Side-chain recognition between a minibinder and an HNH nuclease domain protein

The target is a bacterial protein containing an HNH nuclease domain. Its sequence, which may be one domain of the whole protein, is: MNRSIRAAVRSRADYRCEYCRLHESDLPLFPFHIEHIVAKKHHGGDDPINLAWSCHECNLGKSSNLSGRDAETGRVVVLFNPRRQRWGRHFAWDGATLIGLTPCGRATIDVLNINSPHRVELRELLILGGVFPPE

The starting design is a helical minibinder of 82 residues: MSKKKRRLKRRILAYSHQLYAPIIRELLKSGYLKTYVDLVDEYISDLDDDEDVDYDDVSNEDIKKIVEKLLEKAIKIRKKNQ

In silico complex, binder last:
């Protein structure tokens, strides 16, 4: 991945994870990653339409997965695609907890471990500090 | 609070959790996490608002030292009250 494409993807995302919406300044110790929405092992390409900006934890959780199981309905659904879907249609904040508004949103939260206790704790601290949710 | 001070505050808070999550968790459980946040606010309020100071240039090592000092203060306050 060349540096100009990386910079463009980062800037397009306003320096925020396109899944959990945390800003790079909220997660200073670990680098953000280029996320292939369709992983290379599933024949995904390097075209910017297939790229997202992702925090370390969301990148690890997503890995090469294309789908997840929505615990509420039991259905296997395709994970949220920030190039084709609107974040606000699928997610909302309830304090430090990210709420899935659709099967897609719920499955994405589960696969990416967005509400693990560790991640909720960070957001609770940022809320107390008056610096969450992201602007 | 200036934008640079706000970014430094966010960075201190985020580093606190990334470096010392078990301590943050214990402060939360004991009801002293706000005490810690107030200590961070006190530290930030004492900093110069001089436009030629760039708080974005504070090194990660210096942030770690600030975090450790302020967490230690919060732990001492908790121990005094328990």
């Amino acid at each position: 991945m060349n540096r100009s494409i990386r910079a463009a993807v980062r800037s397009r995302a306003d320096y925020r994870c396109e899944y959990c919406r945390l800003h790079e300044s909220d997660l200073p110790l670990f680098p953000f990653h280029i996320e292939h929405i369709v992983a290379k092992k599933h024949h995904g390409g390097d075209d910017p339409i297939n790229l997202a900006w992702s925090c370390h934890e969301c990148n690890l959780g997503k890995s090469s997965n294309l789908s997840g199981r929505d615990a509420e309905t039991g259905r296997v659904v395709v994970l949220f695609n920030p190039r084709r879907q609107r974040w606000g249609r699928h997610f909302a904040w309830d304090g430090a907890t990210l709420i899935g508004l659709t099967p897609c949103g719920r499955a994405t939260i589960d696969v990416l471990n967005i509400n693990s206790p560790h991640r909720v704790e960070l957001r609770e601290l940022l809320i107390l500090g008056g610096v969450f949710p992201p602007e | 609070m200036s934008k640079k001070k706000r970014r430094l505050k966010r960075r201190i808070l985020a580093y606190s959790h990334q470096l010392y999550a078990p301590i943050i968790r214990e402060l939360l459980k004991s009801g002293y996490l706000k005490t810690y946040v107030d200590l961070v606010d006190e530290y930030i309020s004492d900093l110069d608002d001089d436009e030629d100071v760039d708080y974005d240039d504070v090194s990660n090592e210096d942030i770690k030292k600030i975090v450790e000092k302020l967490l230690e203060k919060a732990i001492k306050i908790r121990k005094k009250n328990q």

The site draws on two stretches of the target. One runs from Ser25 and Asp26 into a loop bearing Leu27, Pro28, Leu29 and Phe30. The other is a helix presenting His118, Glu121, Glu124 and several leucines, followed by Gly129, Gly130 and Val131. All structures and binding effects described here come from computation rather than measurement. Each mutant is compared with the baseline, the best design so far, which is initially the starting design.

Arg25→Ile on the binder sends predicted binding far below the baseline. Arginine, in the second helix, forms a salt bridge with target Glu121, whereas isoleucine only rests against it. Binder Arg10 also loses its hydrogen bond to target Ser25. The charge pair may matter in this background, or a β-branched side chain may suit the helix poorly.

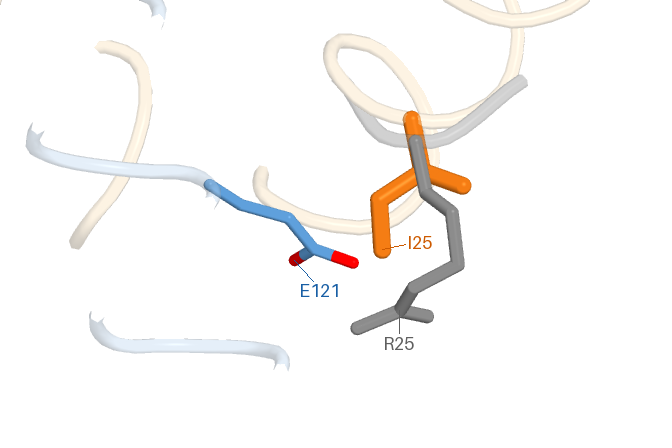
Arg25→Ile, with the old side chain in gray, the new one in orange and target Glu121 in blue. Only one of the repeated predictions is pictured each time, with dashes for its possible hydrogen bonds; the text follows the consensus of the predictions, so the two can differ.

All told, the Ser16→Asp mutant is predicted to bind far more weakly. Serine, in the first helix, only grazes target Leu125, and the mutant cannot be placed reliably on the target. A plausible cause is the cost of stripping water from a carboxylate beside a nonpolar surface.

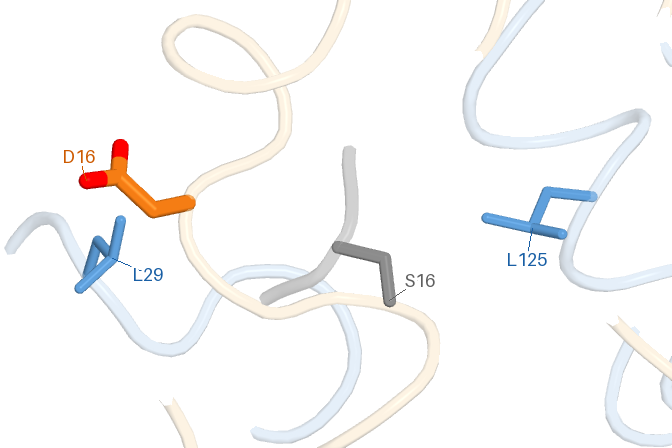
Ser16→Asp, laid onto the earlier design's pose, with target Leu29 and Leu125.

For Leu13→Trp, computed affinity is sharply down. Leucine lies in the first helix against target Leu125, and with tryptophan no dependable binding arrangement emerges. The indole ring is probably too large for the space, although there are no new contacts to confirm this.

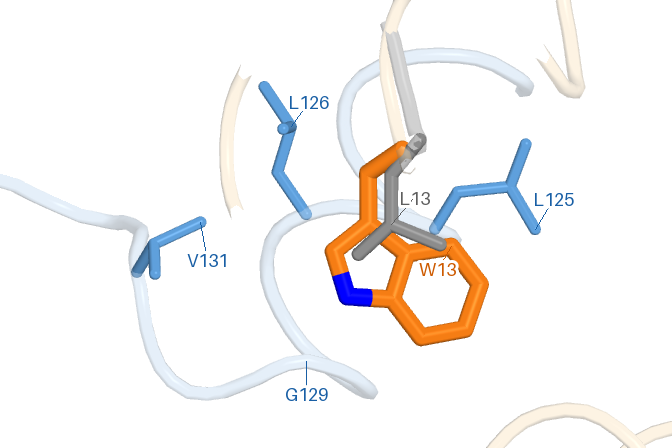
Leu13→Trp with target Leu125, Leu126, Gly129 and Val131.

Carrying Tyr20→Leu, the binder is essentially unchanged in predicted binding. Neither side chain at this loop position keeps up a contact with the target, which may explain the indifference. Elsewhere, binder Lys9 gains contact with target Val131 while binder Gln18 loses it with target Pro28. The baseline keeps tyrosine.

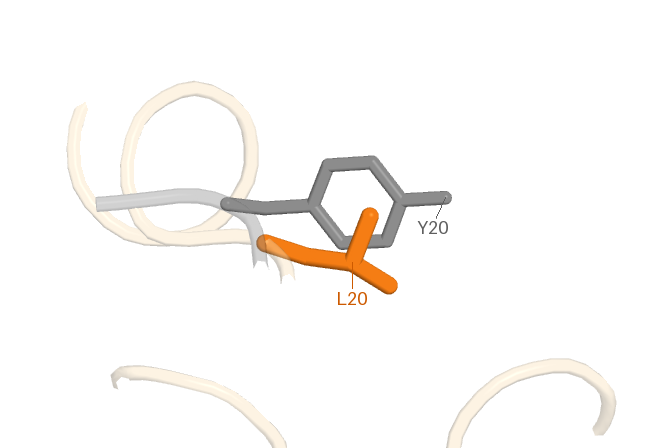
Tyr20→Leu, with no target residue near enough to be drawn.

Gln18→Glu weakens modelled affinity for the target. From the first helix, glutamine lies along target Leu27, Pro28 and Leu29 and hydrogen-bonds to the Leu29 backbone. Glutamate retains only the packing against Leu29, and binder Arg10 loses its bond to target Ser25. A negative charge seems ill suited to this largely nonpolar loop.

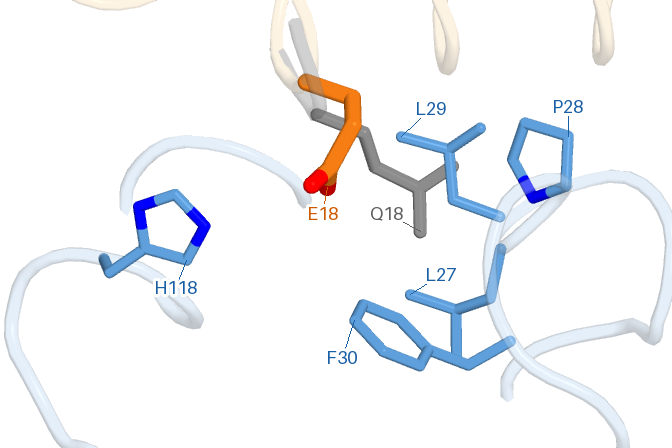
Gln18→Glu with target Leu27, Pro28, Leu29, Phe30 and His118.

Leu28→Lys on the binder raises predicted binding above the baseline. Leucine, in the second helix, scarcely reaches target Glu124, but lysine forms a salt bridge with it. The gain most likely comes from giving that acid a complementary charge on a long, flexible side chain. Lys28 is carried forward in the new baseline.

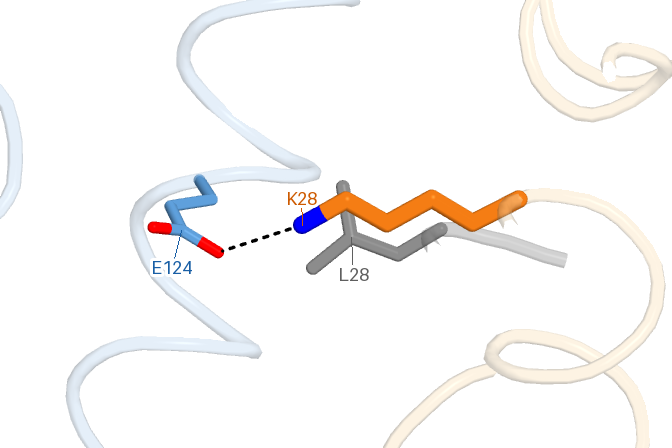
Leu28→Lys with target Glu124.

The Lys9→Tyr mutant is expected to bind more weakly. Both residues hydrogen-bond from the first helix to the backbone of target Gly129 and lie against Gly129 and Val131. Elsewhere, binder Leu13 and Arg25 lose their packing with target Leu125 and Glu121, respectively, and binder Arg10 bonds to the Val131 backbone but nears the like charge of target Arg16. The ring may unsettle its neighbours.

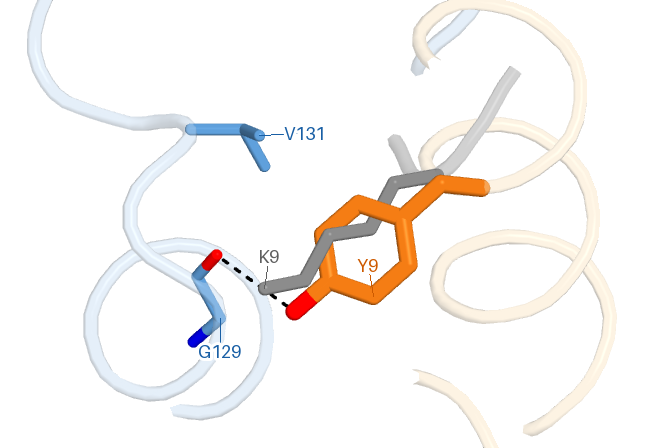
Lys9→Tyr with target Gly129 and Val131.

For Ala21→Leu, computed affinity is about level, and the mutation is not kept. Alanine, in the second helix, has no lasting target contact, and leucine merely brushes target His118 and Glu121, apparently too lightly to help. Binder His17 trades its hydrogen bond to Glu121 for one to the backbone of target Leu122.

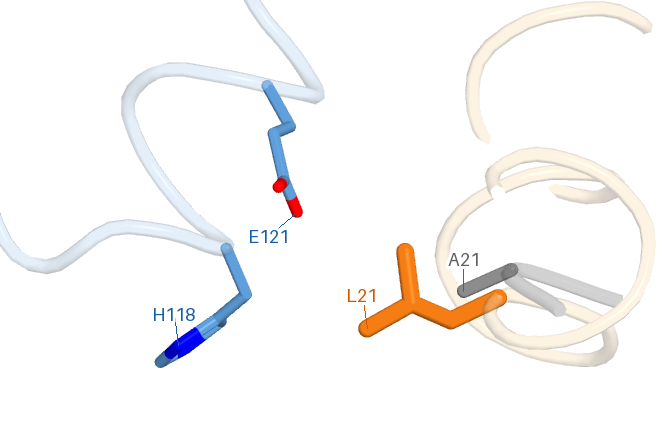
Ala21→Leu with target His118 and Glu121.

With Ala14→Gly, the binder improves in predicted binding. Alanine sits against target Asp26 and Pro28, while glycine only skims these and Leu122. Binder Arg10 gains packing with target Ser25 and a hydrogen bond to the backbone of target Val131, though it approaches target Arg16. Glycine usually destabilizes a helix, but removing the methyl group may let this one settle better; the contacts alone do not establish why. Gly14 joins the baseline.

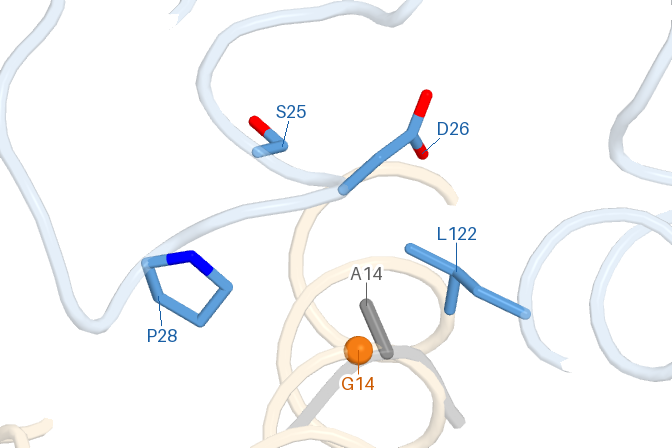
Ala14→Gly with target Ser25, Asp26, Pro28 and Leu122.

Gln18→Val leaves modelled affinity much as it is. Valine gives up glutamine's contacts with target Leu27 and Leu29, including the backbone hydrogen bond, and meets target Phe30 instead. Binder His17 loses its bond to target Glu121, and binder Ile24 its contact with target Leu125. New nonpolar packing may compensate in a way glutamate cannot. Glutamine stays.

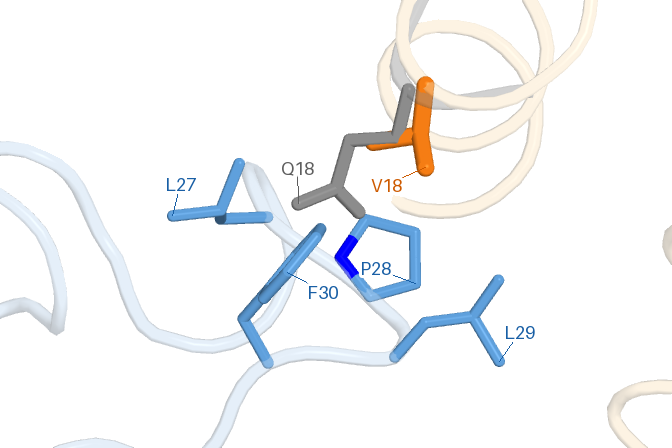
Gln18→Val with target Leu27, Pro28, Leu29 and Phe30.

Arg25→Leu on the binder holds predicted binding near the baseline, which keeps arginine. Leucine hardly touches target Glu121, so the salt bridge appears dispensable here. The contrast with isoleucine could reflect leucine's better fit to a helix, or the Lys28 and Gly14 now present in the binder.

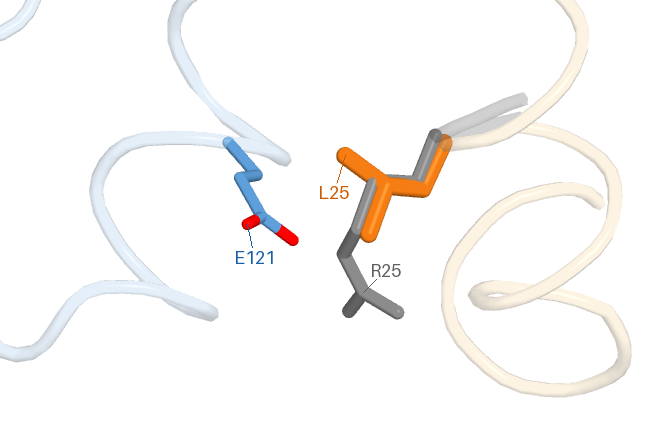
Arg25→Leu with target Glu121.

Overall, the His17→Leu mutant is predicted to bind about as well as the baseline. Histidine, in the first helix, hydrogen-bonds to target Glu121 and the His118 backbone, and lies against both residues and Leu122. Leucine keeps only the packing with Glu121 and Leu122. Easier burial of a nonpolar side chain may offset the lost bonds. Histidine is retained.

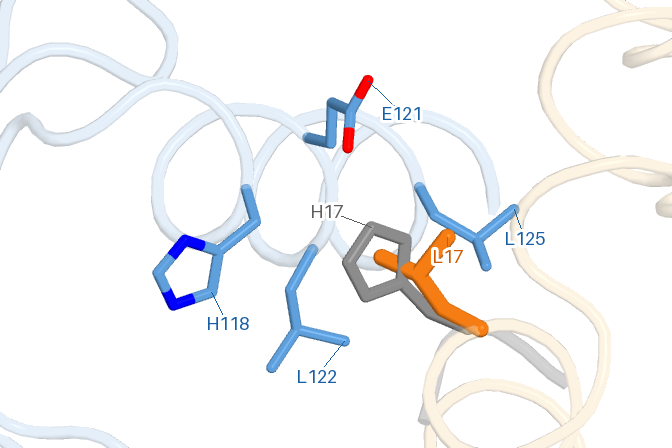
His17→Leu with target His118, Glu121, Leu122 and Leu125.

For Arg10→Tyr, computed affinity is down. Arginine, in the first helix, forms a salt bridge with target Asp26 and bonds to the backbone of target Val131. Tyrosine loses both interactions, still lies against target Ser25 and Val131, and replaces the repulsion from target Arg16 with a hydrogen bond. Binder Leu13 parts from target Leu126. The rigid ring may fit too awkwardly to repay these losses.

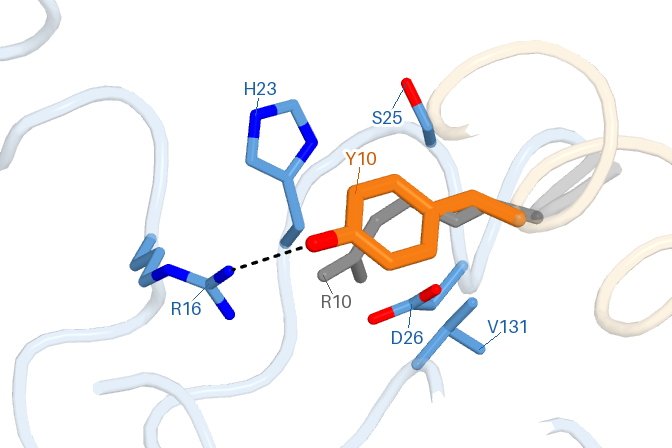
Arg10→Tyr with target Arg16, His23, Ser25, Asp26 and Val131.

Carrying Tyr15→Leu, the binder gains in predicted binding. Both side chains reach from the first helix to target Pro28 and Leu29. In the mutant, binder Asn60 in the fourth helix adds a hydrogen bond to the Pro28 backbone, while binder His17 loses its bond to target His118. The smaller leucine may cover the nonpolar loop while letting the fourth helix approach. Leu15 enters the baseline.

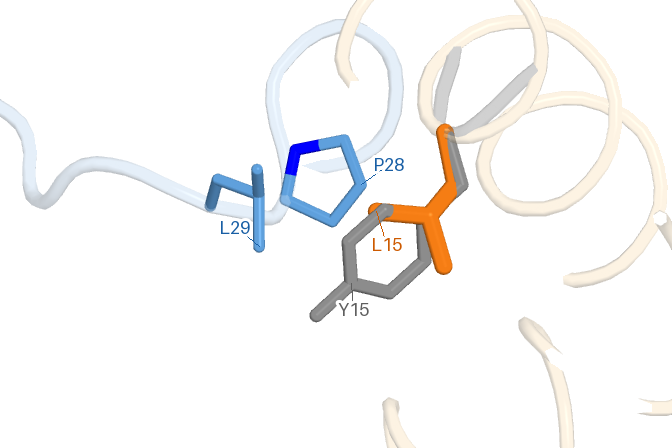
Tyr15→Leu with target Pro28 and Leu29.

Arg10→Ala makes little difference to modelled affinity and is not kept. Alanine still touches target Ser25 and Val131, but the Asp26 salt bridge and Val131 hydrogen bond disappear, along with the repulsion from target Arg16. Binder Arg7 now also meets Ser25. These effects may cancel, suggesting that tyrosine's drawback is its bulk more than the missing salt bridge.

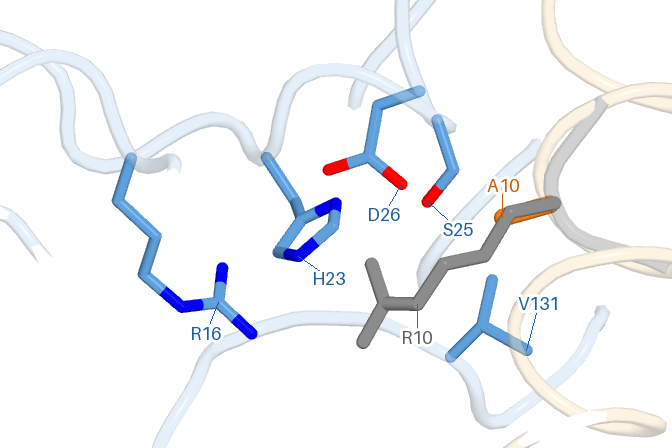
Arg10→Ala with target Arg16, His23, Ser25, Asp26 and Val131.

Leu19→Met on the binder leaves predicted binding roughly flat. Leucine, at the end of the first helix, rests on target Leu29, which methionine only grazes. The position seems to tolerate looser contact from another nonpolar residue. The baseline keeps leucine.

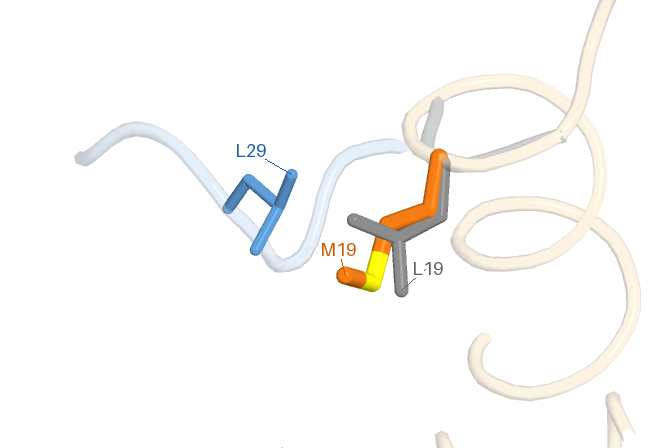
Leu19→Met with target Leu29.

On balance, the Leu15→Lys mutant is expected to bind more weakly. Lysine keeps contact with target Pro28 but not Leu29. Binder Leu19 also loses Leu29, and binder Asn60 its bond to Pro28, although binder His17 regains its bond to target His118. A charged side chain is probably a poor cover for this nonpolar patch.

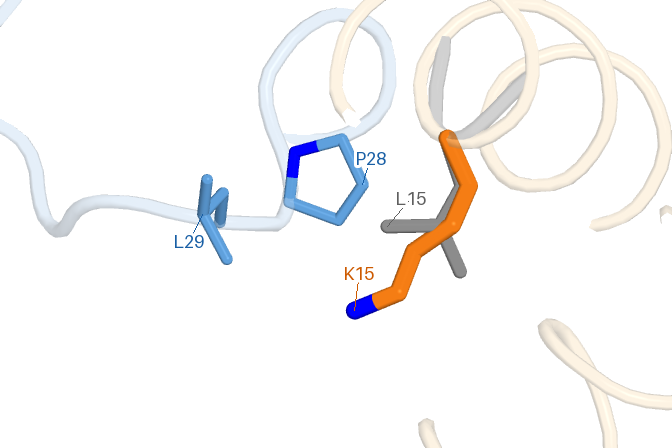
Leu15→Lys with target Pro28 and Leu29.

For Arg25→Tyr, computed affinity is about the same, and arginine stays. The ring lies against target Glu121 in place of the salt bridge, and binder His17 gains a hydrogen bond to the backbone of target His118. As with leucine, this background appears not to need a charge here.

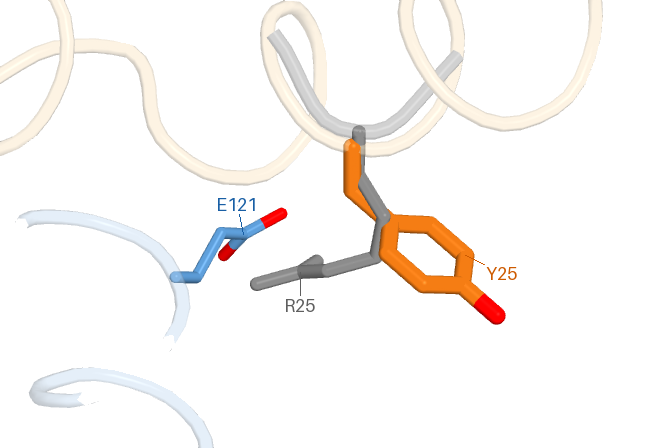
Arg25→Tyr with target Glu121.

The best design of the series is Ala14→Gly + Tyr15→Leu + Leu28→Lys, with a confidently modelled interface and far better predicted binding than the start. Its sequence is: MSKKKRRLKRRILGLSHQLYAPIIRELKKSGYLKTYVDLVDEYISDLDDDEDVDYDDVSNEDIKKIVEKLLEKAIKIRKKNQ

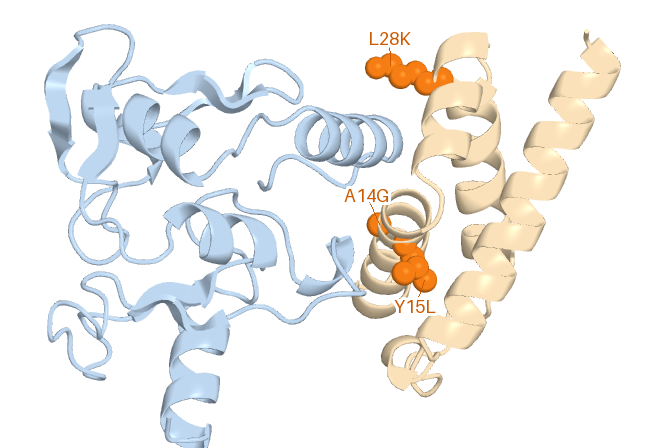
The whole final complex, with the target in pale blue, the binder in pale orange and the side chains that differ from the start as orange spheres.

The predictions favor a binder whose first helix spans both stretches of the site with compact, largely nonpolar side chains. They prefer leucine at binder position 13 against target Leu125 and Leu126, glycine over alanine at 14, and leucine at 15 against target Pro28 and Leu29. Serine suits binder position 16, and an uncharged glutamine or valine suits 18. Binder Ile24, Leu33 and Val37 extend the nonpolar cover over target Leu125 and Leu128, though no mutant tests them.

Around this centre, the predictions favor lysine at binder position 28, paired with target Glu124, and lysine over tyrosine at 9. Other polar contacts appear negotiable in the backgrounds where these exchanges are tried: binder position 10 accepts alanine, 17 leucine, and 25 leucine or tyrosine. The predictions disfavor charges facing the nonpolar patches from binder positions 15, 16 and 18, large aromatic rings at 9, 10 and 13, and, at least in the starting background, isoleucine at 25.